# Fitting a nanobody to a YCII-related domain

The binder covers a largely helical surface of its target, a YCII-related domain-containing protein from Suillineae, along with a neighbouring loop. All structures and binding outcomes here are computed predictions, and none comes from an assay.

Target sequence: MKMHHYMVWAPDYTDEGALARRMAIRPKHFIDVNKIIKQGVLKAAGGLLAPESQDAEPQDRKFVGSALIYEAESFEEARRLVEADVYWKENVWDKEKLVILPILMATTLPERAGVTQPMSEGQD

Starting nanobody (VHH): QVQLQESGGGLVQAGGSLRLSCAASGNTSSIDQYGWYRQAPGKEREFVAGIARGVTRYADSVKGRFTISRDNAKNTVYLQMNSLKPEDTAVYYCAAFLNVGLAAYWGQGTQVTVSS

Backbone model:
């Protein structure tokens, strides 16, 4: 029952319809991701920004993808977690560019990822 | 802590128009996206329209008929619905999203009923 950690770099598709697909499924993505955060499976996650928008106001930030660290028993399980994400299923994440690699952590990870603001549990 | 208050729903004849409003209050400075979603009886909630960075996007079923807009000074998002069809009948929900904390906030929904 040995657990490992996997880094995922998930660029978004950039075609004309990509932003609409992301907006359409974002509610379900947030619900599903929050569940696996609470289970201790998703150890870190964030939206990747275009470098020129790093200091922009939130409404002006340009998201270009996601970065995630999963805890899983195997590479195959980590891949299943990625492919179960609606951003994979609905072609928000670019399937040809997405990278999964095991990561040997040099720093600690929490048993369960924390958030500083309350999450809306009623959105389940 | 974001509160969303929707208004503007009602009963309208096919071909008619309605304008929905969604007033946001609370910690609105961290919102990176607003959207309208709808749910018809017995169906899953579906995307209608979204706005981020002044860029708007629409579901194919409403393109050319619906327009989402935002008044930054009033922290209010609008959905102008023209050429309404009976298929547009649903409860319409306003939503606001924050990437930090993976938070989504929802209004309580407003009923739109389009009669033939």
């Amino acid at each position: 029952m040995k657990m490992h950690h996997y880094m995922v770099w998930a660029p978004d598709y950039t075609d004309e319809g990509a932003l609409a697909r992301r907006m359409a499924i974002r509610p379900k993505h947030f619900i599903d991701v929050n569940k696996i955060i609470k289970q201790g499976v998703l150890k870190a996650a964030g939206g990747l920004l275009a470098p020129e928008s790093q200091d922009a106001e939130p409404q002006d930030r340009k998201f270009v993808g996601s970065a995630l660290i999963y805890e899983a028993e195997s590479f195959e399980e980590a891949r299943r977690l990625v492919e179960a994400d609606v951003y994979w299923k609905e072609n928000v994440w670019d399937k040809e560019k997405l990278v999964i690699l095991p990561i040997l952590m040099a720093t600690t990870l929490p048993e369960r990822a924390g958030v500083t603001q309350p999450m809306s549990e009623g959105q389940d | 802590q974001v509160q969303l208050q929707e208004s503007g729903g009602g009963l309208v004849q096919a071909g008619g128009s309605l304008r929905l409003s969604c007033a946001a209050s609370g910690n609105t400075s961290s919102i990176d996206q607003y959207g309208w979603y709808r749910q018809a009886p017995g169906k899953e909630r579906e995307f209608v329209a979204g706005i981020a960075r002044g860029v708007t996007r629409y579901a194919d079923s409403v393109k050319g008929r619906f327009t989402i807009s935002r008044d930054n000074a009033k922290n209010t998002v609008y959905l102008q619905m023209n050429s309404l069809k009976p298929e547009d009948t649903a409860v319409y929900y306003c939503a606001a999203f924050l990437n930090v904390g993976l938070a989504a906030y929802w209004g309580q929904g407003t009923q739109v009923t389009v009669s033939s």

Residues are numbered sequentially along each chain, not by an antibody scheme. The target's helical face presents Leu19, Met23, Arg26, Pro27 and Phe30, with the stretch from Pro58 to Phe63 alongside. Each design makes one edit to the baseline, which is the best binder so far.

## The helical face

The binder's Phe97, in CDR3, rests against the target's Arg26, Pro27 and Phe30. Should F97W bind worse than the baseline?

Prediction: Yes, far worse. The variant finds no reliable binding position, probably because tryptophan's double ring is too large for this spot.

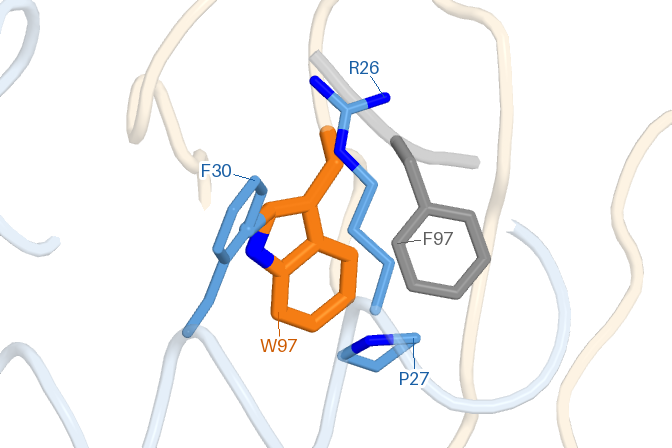
F97W beside the target's Arg26, Pro27 and Phe30, with the old side chain gray, the new one orange and the target's residues blue. Dashes in these pictures mark polar contacts in a single prediction; the text goes by what most predictions agree on, which may be fewer bonds.

Gly50, in the binder's CDR2, only grazes the target's Met23. Does G50R make a better or a worse binder?

Prediction: A much worse one. No convincing complex forms. Glycine has no side chain, and a long, charged arginine likely has nowhere to go so near the helix.

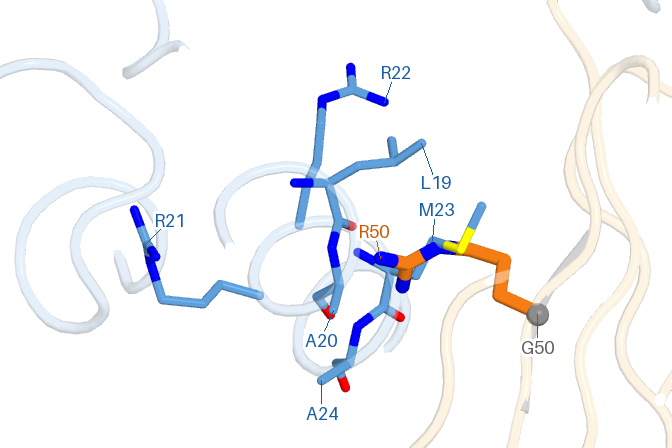
G50R laid onto the baseline's pose, beside target residues Leu19 to Ala24.

## CDR3 around the target's Phe30

The binder's Ala103 lightly brushes the target's Phe30. If we introduce A103V, should we expect improvement?

Prediction: Yes, and A103V joins the baseline. Valine's own contact is just as faint, but the binder's Leu98 now meets the target's Pro118, and its Gly101 forms a backbone hydrogen bond with the target's Thr116. The binder's Leu102 loses the target's Val33. The branched side chain may help indirectly, by reshaping the loop.

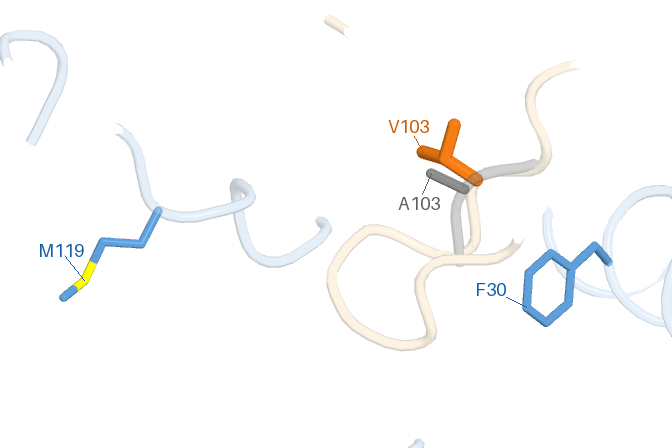
A103V with the target's Phe30 and Met119.

Say we replace this valine, still only skimming the target's Phe30, through V103K. Gain, loss or no real change?

Prediction: No real change, so valine stays. Lysine hydrogen-bonds to the target's Gln117. The position may be open enough to water to accept a charge, and exposed hydrogen bonds often add little.

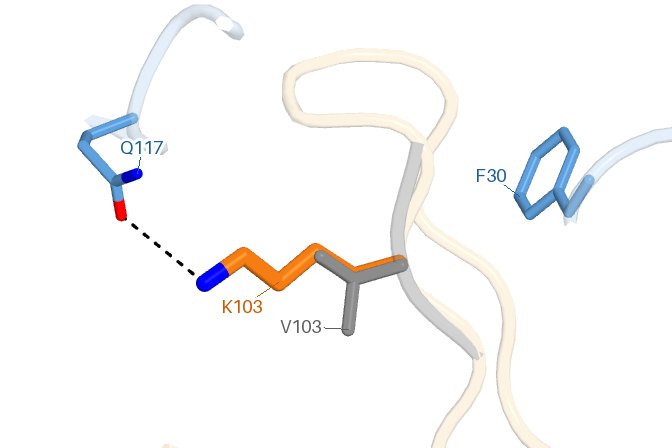
V103K with the target's Phe30 and Gln117.

The binder's Phe97 spans the target's Arg26, Pro27 and Phe30. Does F97V strengthen, weaken or preserve binding?

Prediction: It weakens it greatly. Valine keeps Arg26 and Phe30 but misses Pro27, which the binder's Ala104 now touches instead. It seems too short to fill the space the ring leaves.

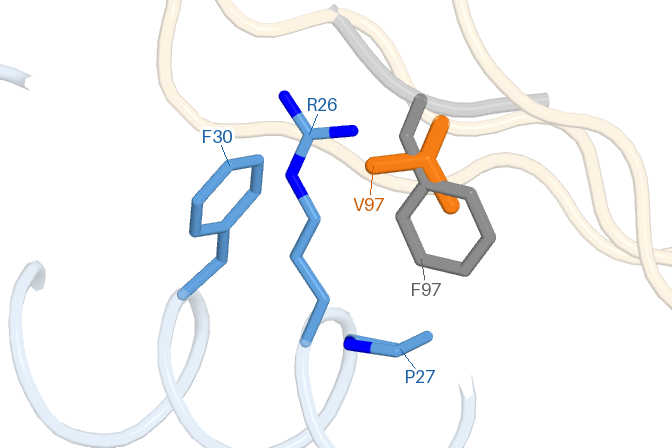
F97V with the target's Arg26, Pro27 and Phe30.

F97Q puts an amide in place of the same ring, against the same three target residues. Should it bind worse than the baseline?

Prediction: Yes, by a wide margin. Glutamine reaches Arg26 and Pro27 but not Phe30, and the binder's Gln33 loses its hydrogen bond to the target's Arg26. A polar group is probably a poor match for this greasy patch.

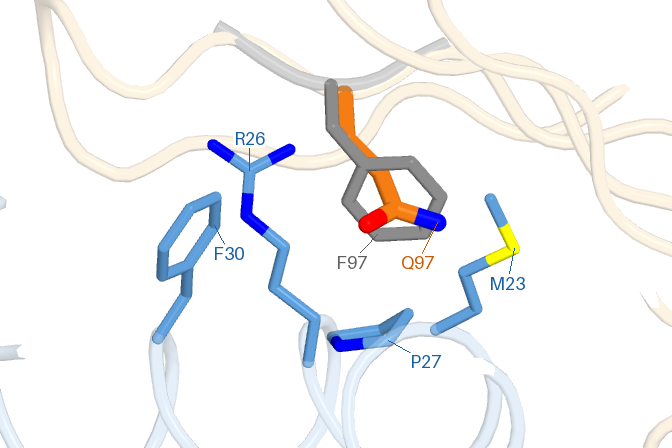
F97Q with the target's Met23, Arg26, Pro27 and Phe30.

Leu102, in the binder's CDR3, leans on the target's Phe30 and hydrogen-bonds through its backbone to the target's Asn34. Is L102F a better or a worse binder?

Prediction: A better one, and L102F is carried forward. The ring keeps both contacts and adds the target's Val33, Ile37 and Ala45, so covering more nonpolar surface likely explains the gain. The binder's Asn99 also gains a hydrogen bond to the target's Arg26, while its Gly101 loses the one to Thr116.

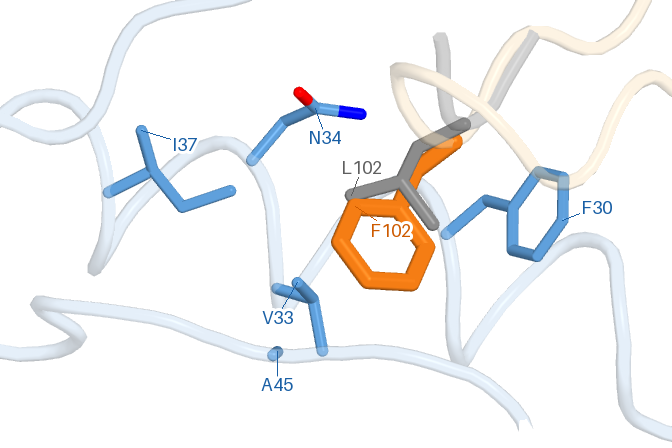
L102F with the target's Phe30, Val33, Asn34, Ile37 and Ala45.

Should we expect improvement from F97L, which sets leucine where the binder's ring meets the target's Arg26, Pro27 and Phe30?

Prediction: No, expect no meaningful change, and Phe97 remains. Leucine touches all three residues, which valine and glutamine do not. This suggests that a nonpolar side chain of suitable reach matters more than aromaticity.

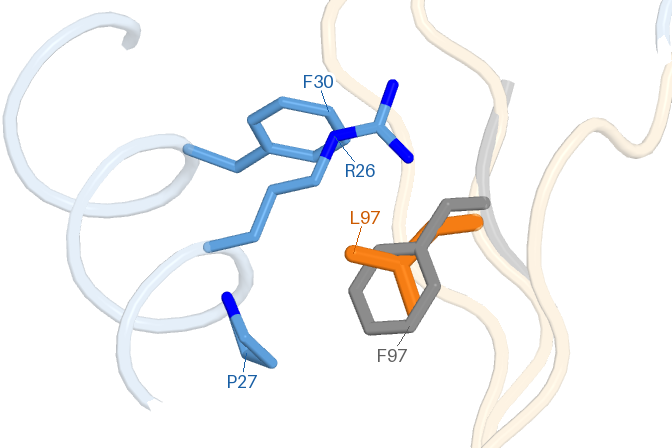
F97L with the target's Arg26, Pro27 and Phe30.

Say F97Y adds a hydroxyl to the ring lying on the target's Arg26, Pro27 and Phe30. Gain, loss or no real change?

Prediction: A large loss. Tyrosine no longer rests on Arg26. The binder's Tyr37 and Phe47 also lose their hold on the target's Met23, and its Arg57 leaves the target's Leu19. The hydroxyl may not fit, shifting the binder along the helix.

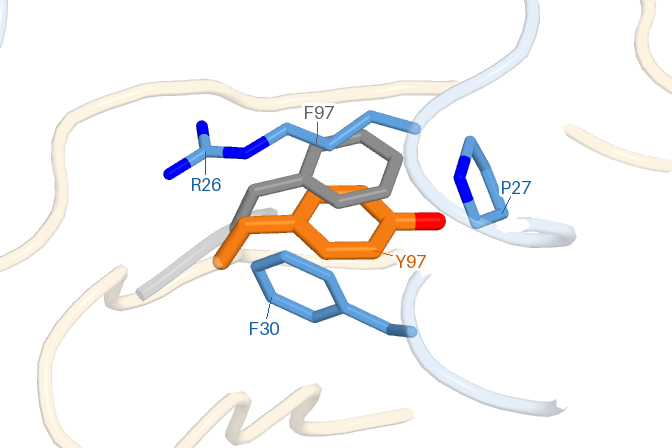
F97Y with the target's Arg26, Pro27 and Phe30.

## CDR2's edge and the target's Arg26

Thr56, in the binder's CDR2, makes no lasting contact with the target. Does T56S strengthen, weaken or preserve binding?

Prediction: It preserves it, and the baseline stands. Serine is no more engaged than threonine. The binder's neighbouring Val55 slips off the target's Leu19 at no evident cost.

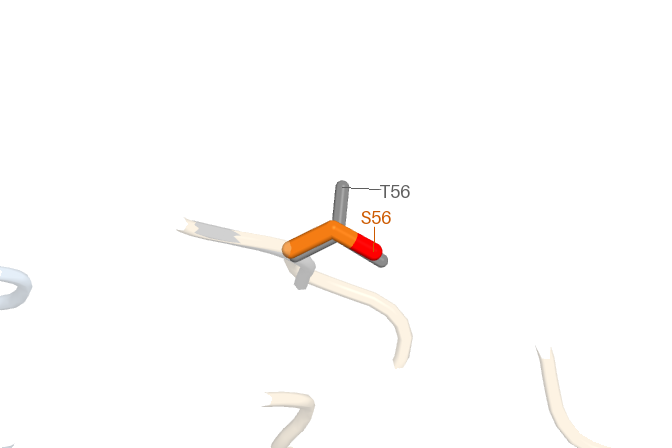
T56S, with no target residue close enough to be drawn.

Asn99, in the binder's CDR3, hydrogen-bonds to the target's Arg26 and lies against its Phe63. Should N99Q bind worse?

Prediction: No, about the same, so Asn99 is retained. Glutamine keeps both interactions and also reaches the target's Gly47. Either amide can apparently do the job.

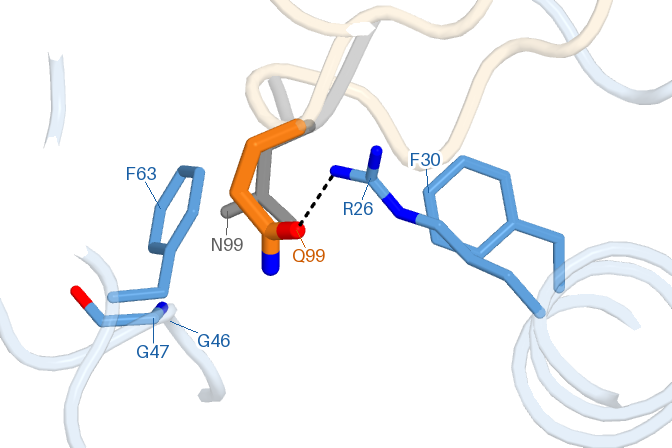
N99Q with the target's Arg26, Phe30, Gly46, Gly47 and Phe63.

Gln33, in the binder's CDR1, touches the target's Met23 and hydrogen-bonds to its Arg26. Does Q33L give a better or a worse binder?

Prediction: Neither; it stays comparable and is not adopted. Leucine keeps Met23 but cannot make the hydrogen bond. Elsewhere, the binder's Arg53 forms a salt bridge with the target's Asp60 while leaving Arg61 and Lys62. The lost hydrogen bond may be worth little, or may be offset.

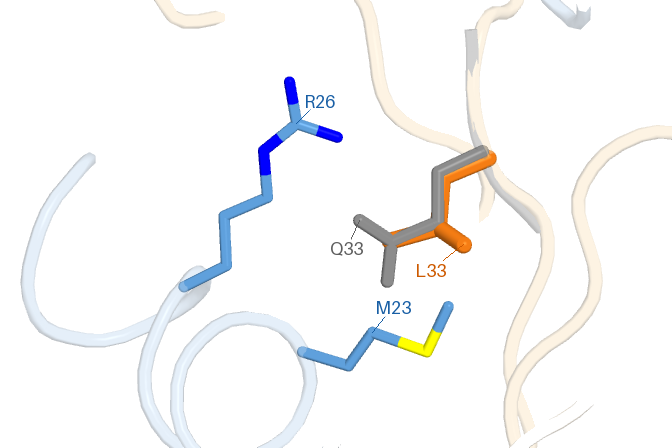
Q33L with the target's Met23 and Arg26.

Asp32, in the binder's CDR1, forms a salt bridge with the target's Arg26 and touches its Phe63. Should we expect D32Q to improve binding?

Prediction: No, expect a steep decline. Glutamine still hydrogen-bonds to Arg26 and touches the target's Phe63 and Pro58, but the charge pairing is gone, as is the bond from the binder's Asn99 to Arg26. The arginine probably needs a negative partner once the binder covers it.

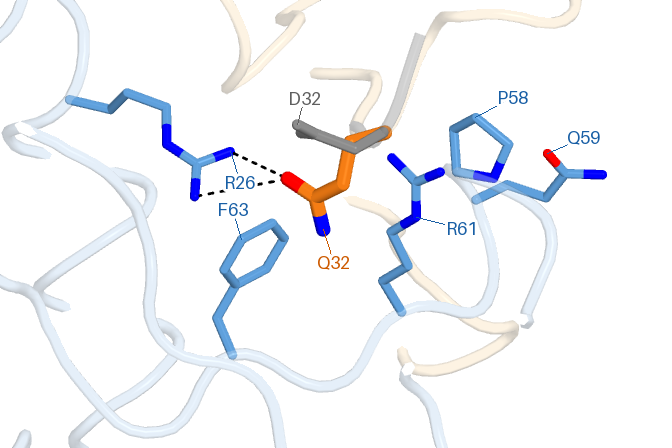
D32Q with the target's Arg26, Pro58, Gln59, Arg61 and Phe63.

## The patch around the target's Ile37

The binder's Phe102 covers the target's Phe30, Val33, Ile37 and Ala45, with a backbone hydrogen bond to Asn34. Say we make F102S: gain, loss or no real change?

Prediction: A heavy loss. Serine keeps only Phe30 and the backbone bond, and the binder's Asn99 lets go of the target's Arg26. The order of phenylalanine, then leucine, then serine suggests that nonpolar bulk is what counts here.

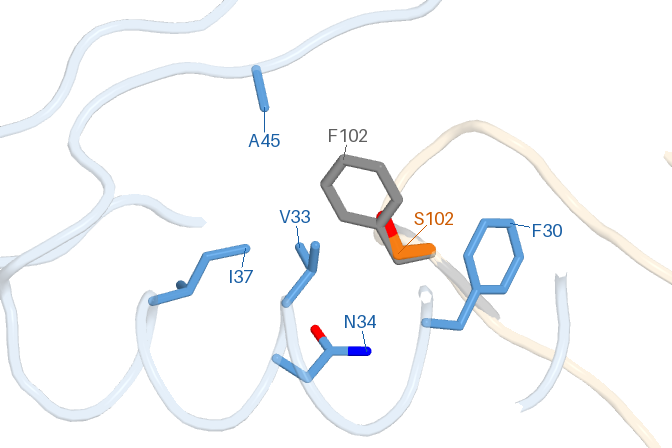
F102S with the target's Phe30, Val33, Asn34, Ile37 and Ala45.

## Along the target's Pro58 to Phe63

Ser29, in the binder's CDR1, makes only glancing contact with the target's Pro58 and Gln59. Does S29R strengthen, weaken or preserve binding?

Prediction: It preserves it, leaving the baseline unchanged. Arginine brushes the same pair just as lightly, and probably points mostly into water.

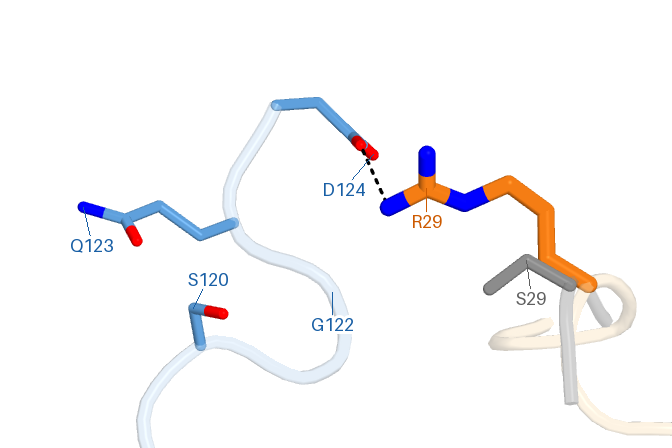
S29R with the target's Ser120, Gly122, Gln123 and Asp124.

Arg53, in the binder's CDR2, lies along the target's Asp60, Arg61 and Lys62 and shares a backbone hydrogen bond with its Gln59. Should R53Y bind worse than the baseline?

Prediction: No, it should bind better, and R53Y enters the baseline. Tyrosine keeps the Gln59 bond, settles against the target's Leu19, Lys62 and Phe63, and hydrogen-bonds to Phe63's backbone. The binder's Gly54 adds another backbone bond to Gln59. The ring likely suits these nonpolar neighbours, and removing a positive charge near Arg61 and Lys62 may also help.

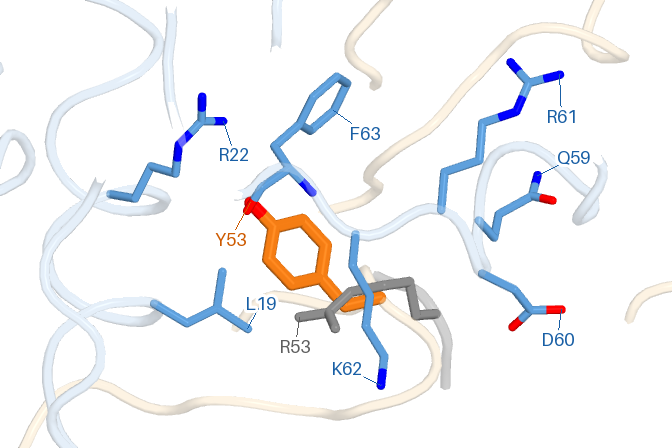
R53Y with the target's Leu19, Arg22 and Gln59 to Phe63.

## CDR3's base and the target's Met23

Tyr105, in the binder's CDR3, has no consistent contact with the target. Is Y105F a better or a worse binder?

Prediction: Neither, so tyrosine stays. Phenylalanine makes no consistent contact either, and the hydroxyl appears to have no role at the interface.

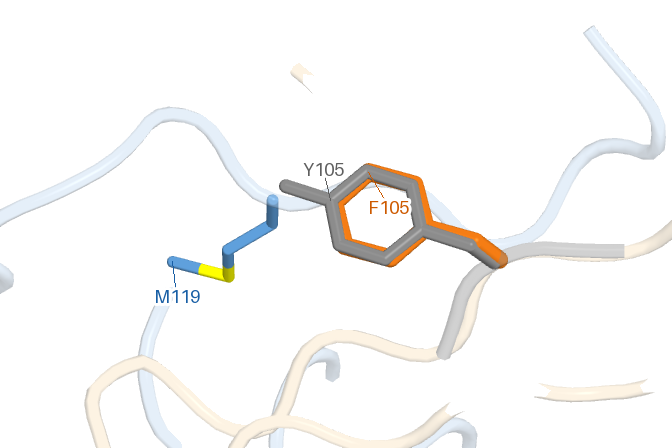
Y105F with the target's Met119.

The binder's Gln33 still touches the target's Met23 and hydrogen-bonds to its Arg26. Should we expect improvement from Q33M?

Prediction: No, expect no meaningful change, and Gln33 is kept. Like leucine, methionine holds Met23 and gives up the hydrogen bond, which suggests that bond is dispensable.

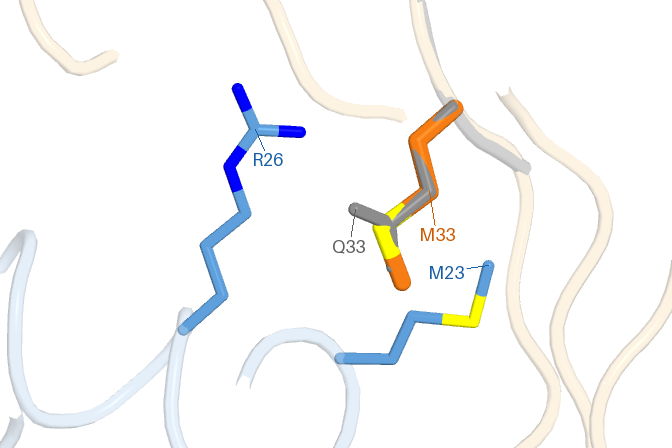
Q33M with the target's Met23 and Arg26.

## What this target wants

The best design carries R53Y+L102F+A103V. It is predicted to bind far better than the starting nanobody, with a confidently modelled interface.

Final sequence: QVQLQESGGGLVQAGGSLRLSCAASGNTSSIDQYGWYRQAPGKEREFVAGIAYGVTRYADSVKGRFTISRDNAKNTVYLQMNSLKPEDTAVYYCAAFLNVGFVAYWGQGTQVTVSS

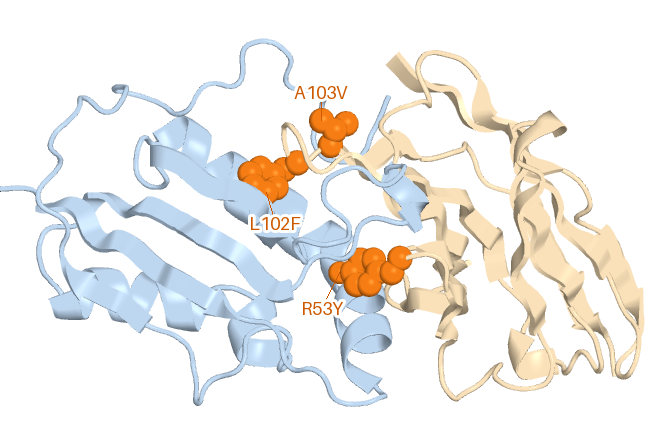
The whole final complex, with the target pale blue, the binder pale orange and the side chains that differ from the start as orange spheres.

The predictions favor phenylalanine or leucine at binder position 97, against the target's Arg26, Pro27 and Phe30. They favor a large nonpolar ring at 102, reaching the target's Ile37 and Ala45, and aspartate at 32 to pair with its Arg26. Tyrosine is preferred to arginine at 53, beside the target's Leu19 and Phe63. Valine is preferred to alanine at 103, where lysine does about as well.

The binder's Tyr37, Phe47, Arg57 and Trp106 also line the helical face, though no edit tests them. Positions 29, 33, 56, 99 and 105 accept the replacements tried without predicted gain.

The predictions argue against oversized, short or polar side chains at binder position 97, arginine in place of Gly50, a small polar residue at 102, and giving up the negative charge at 32.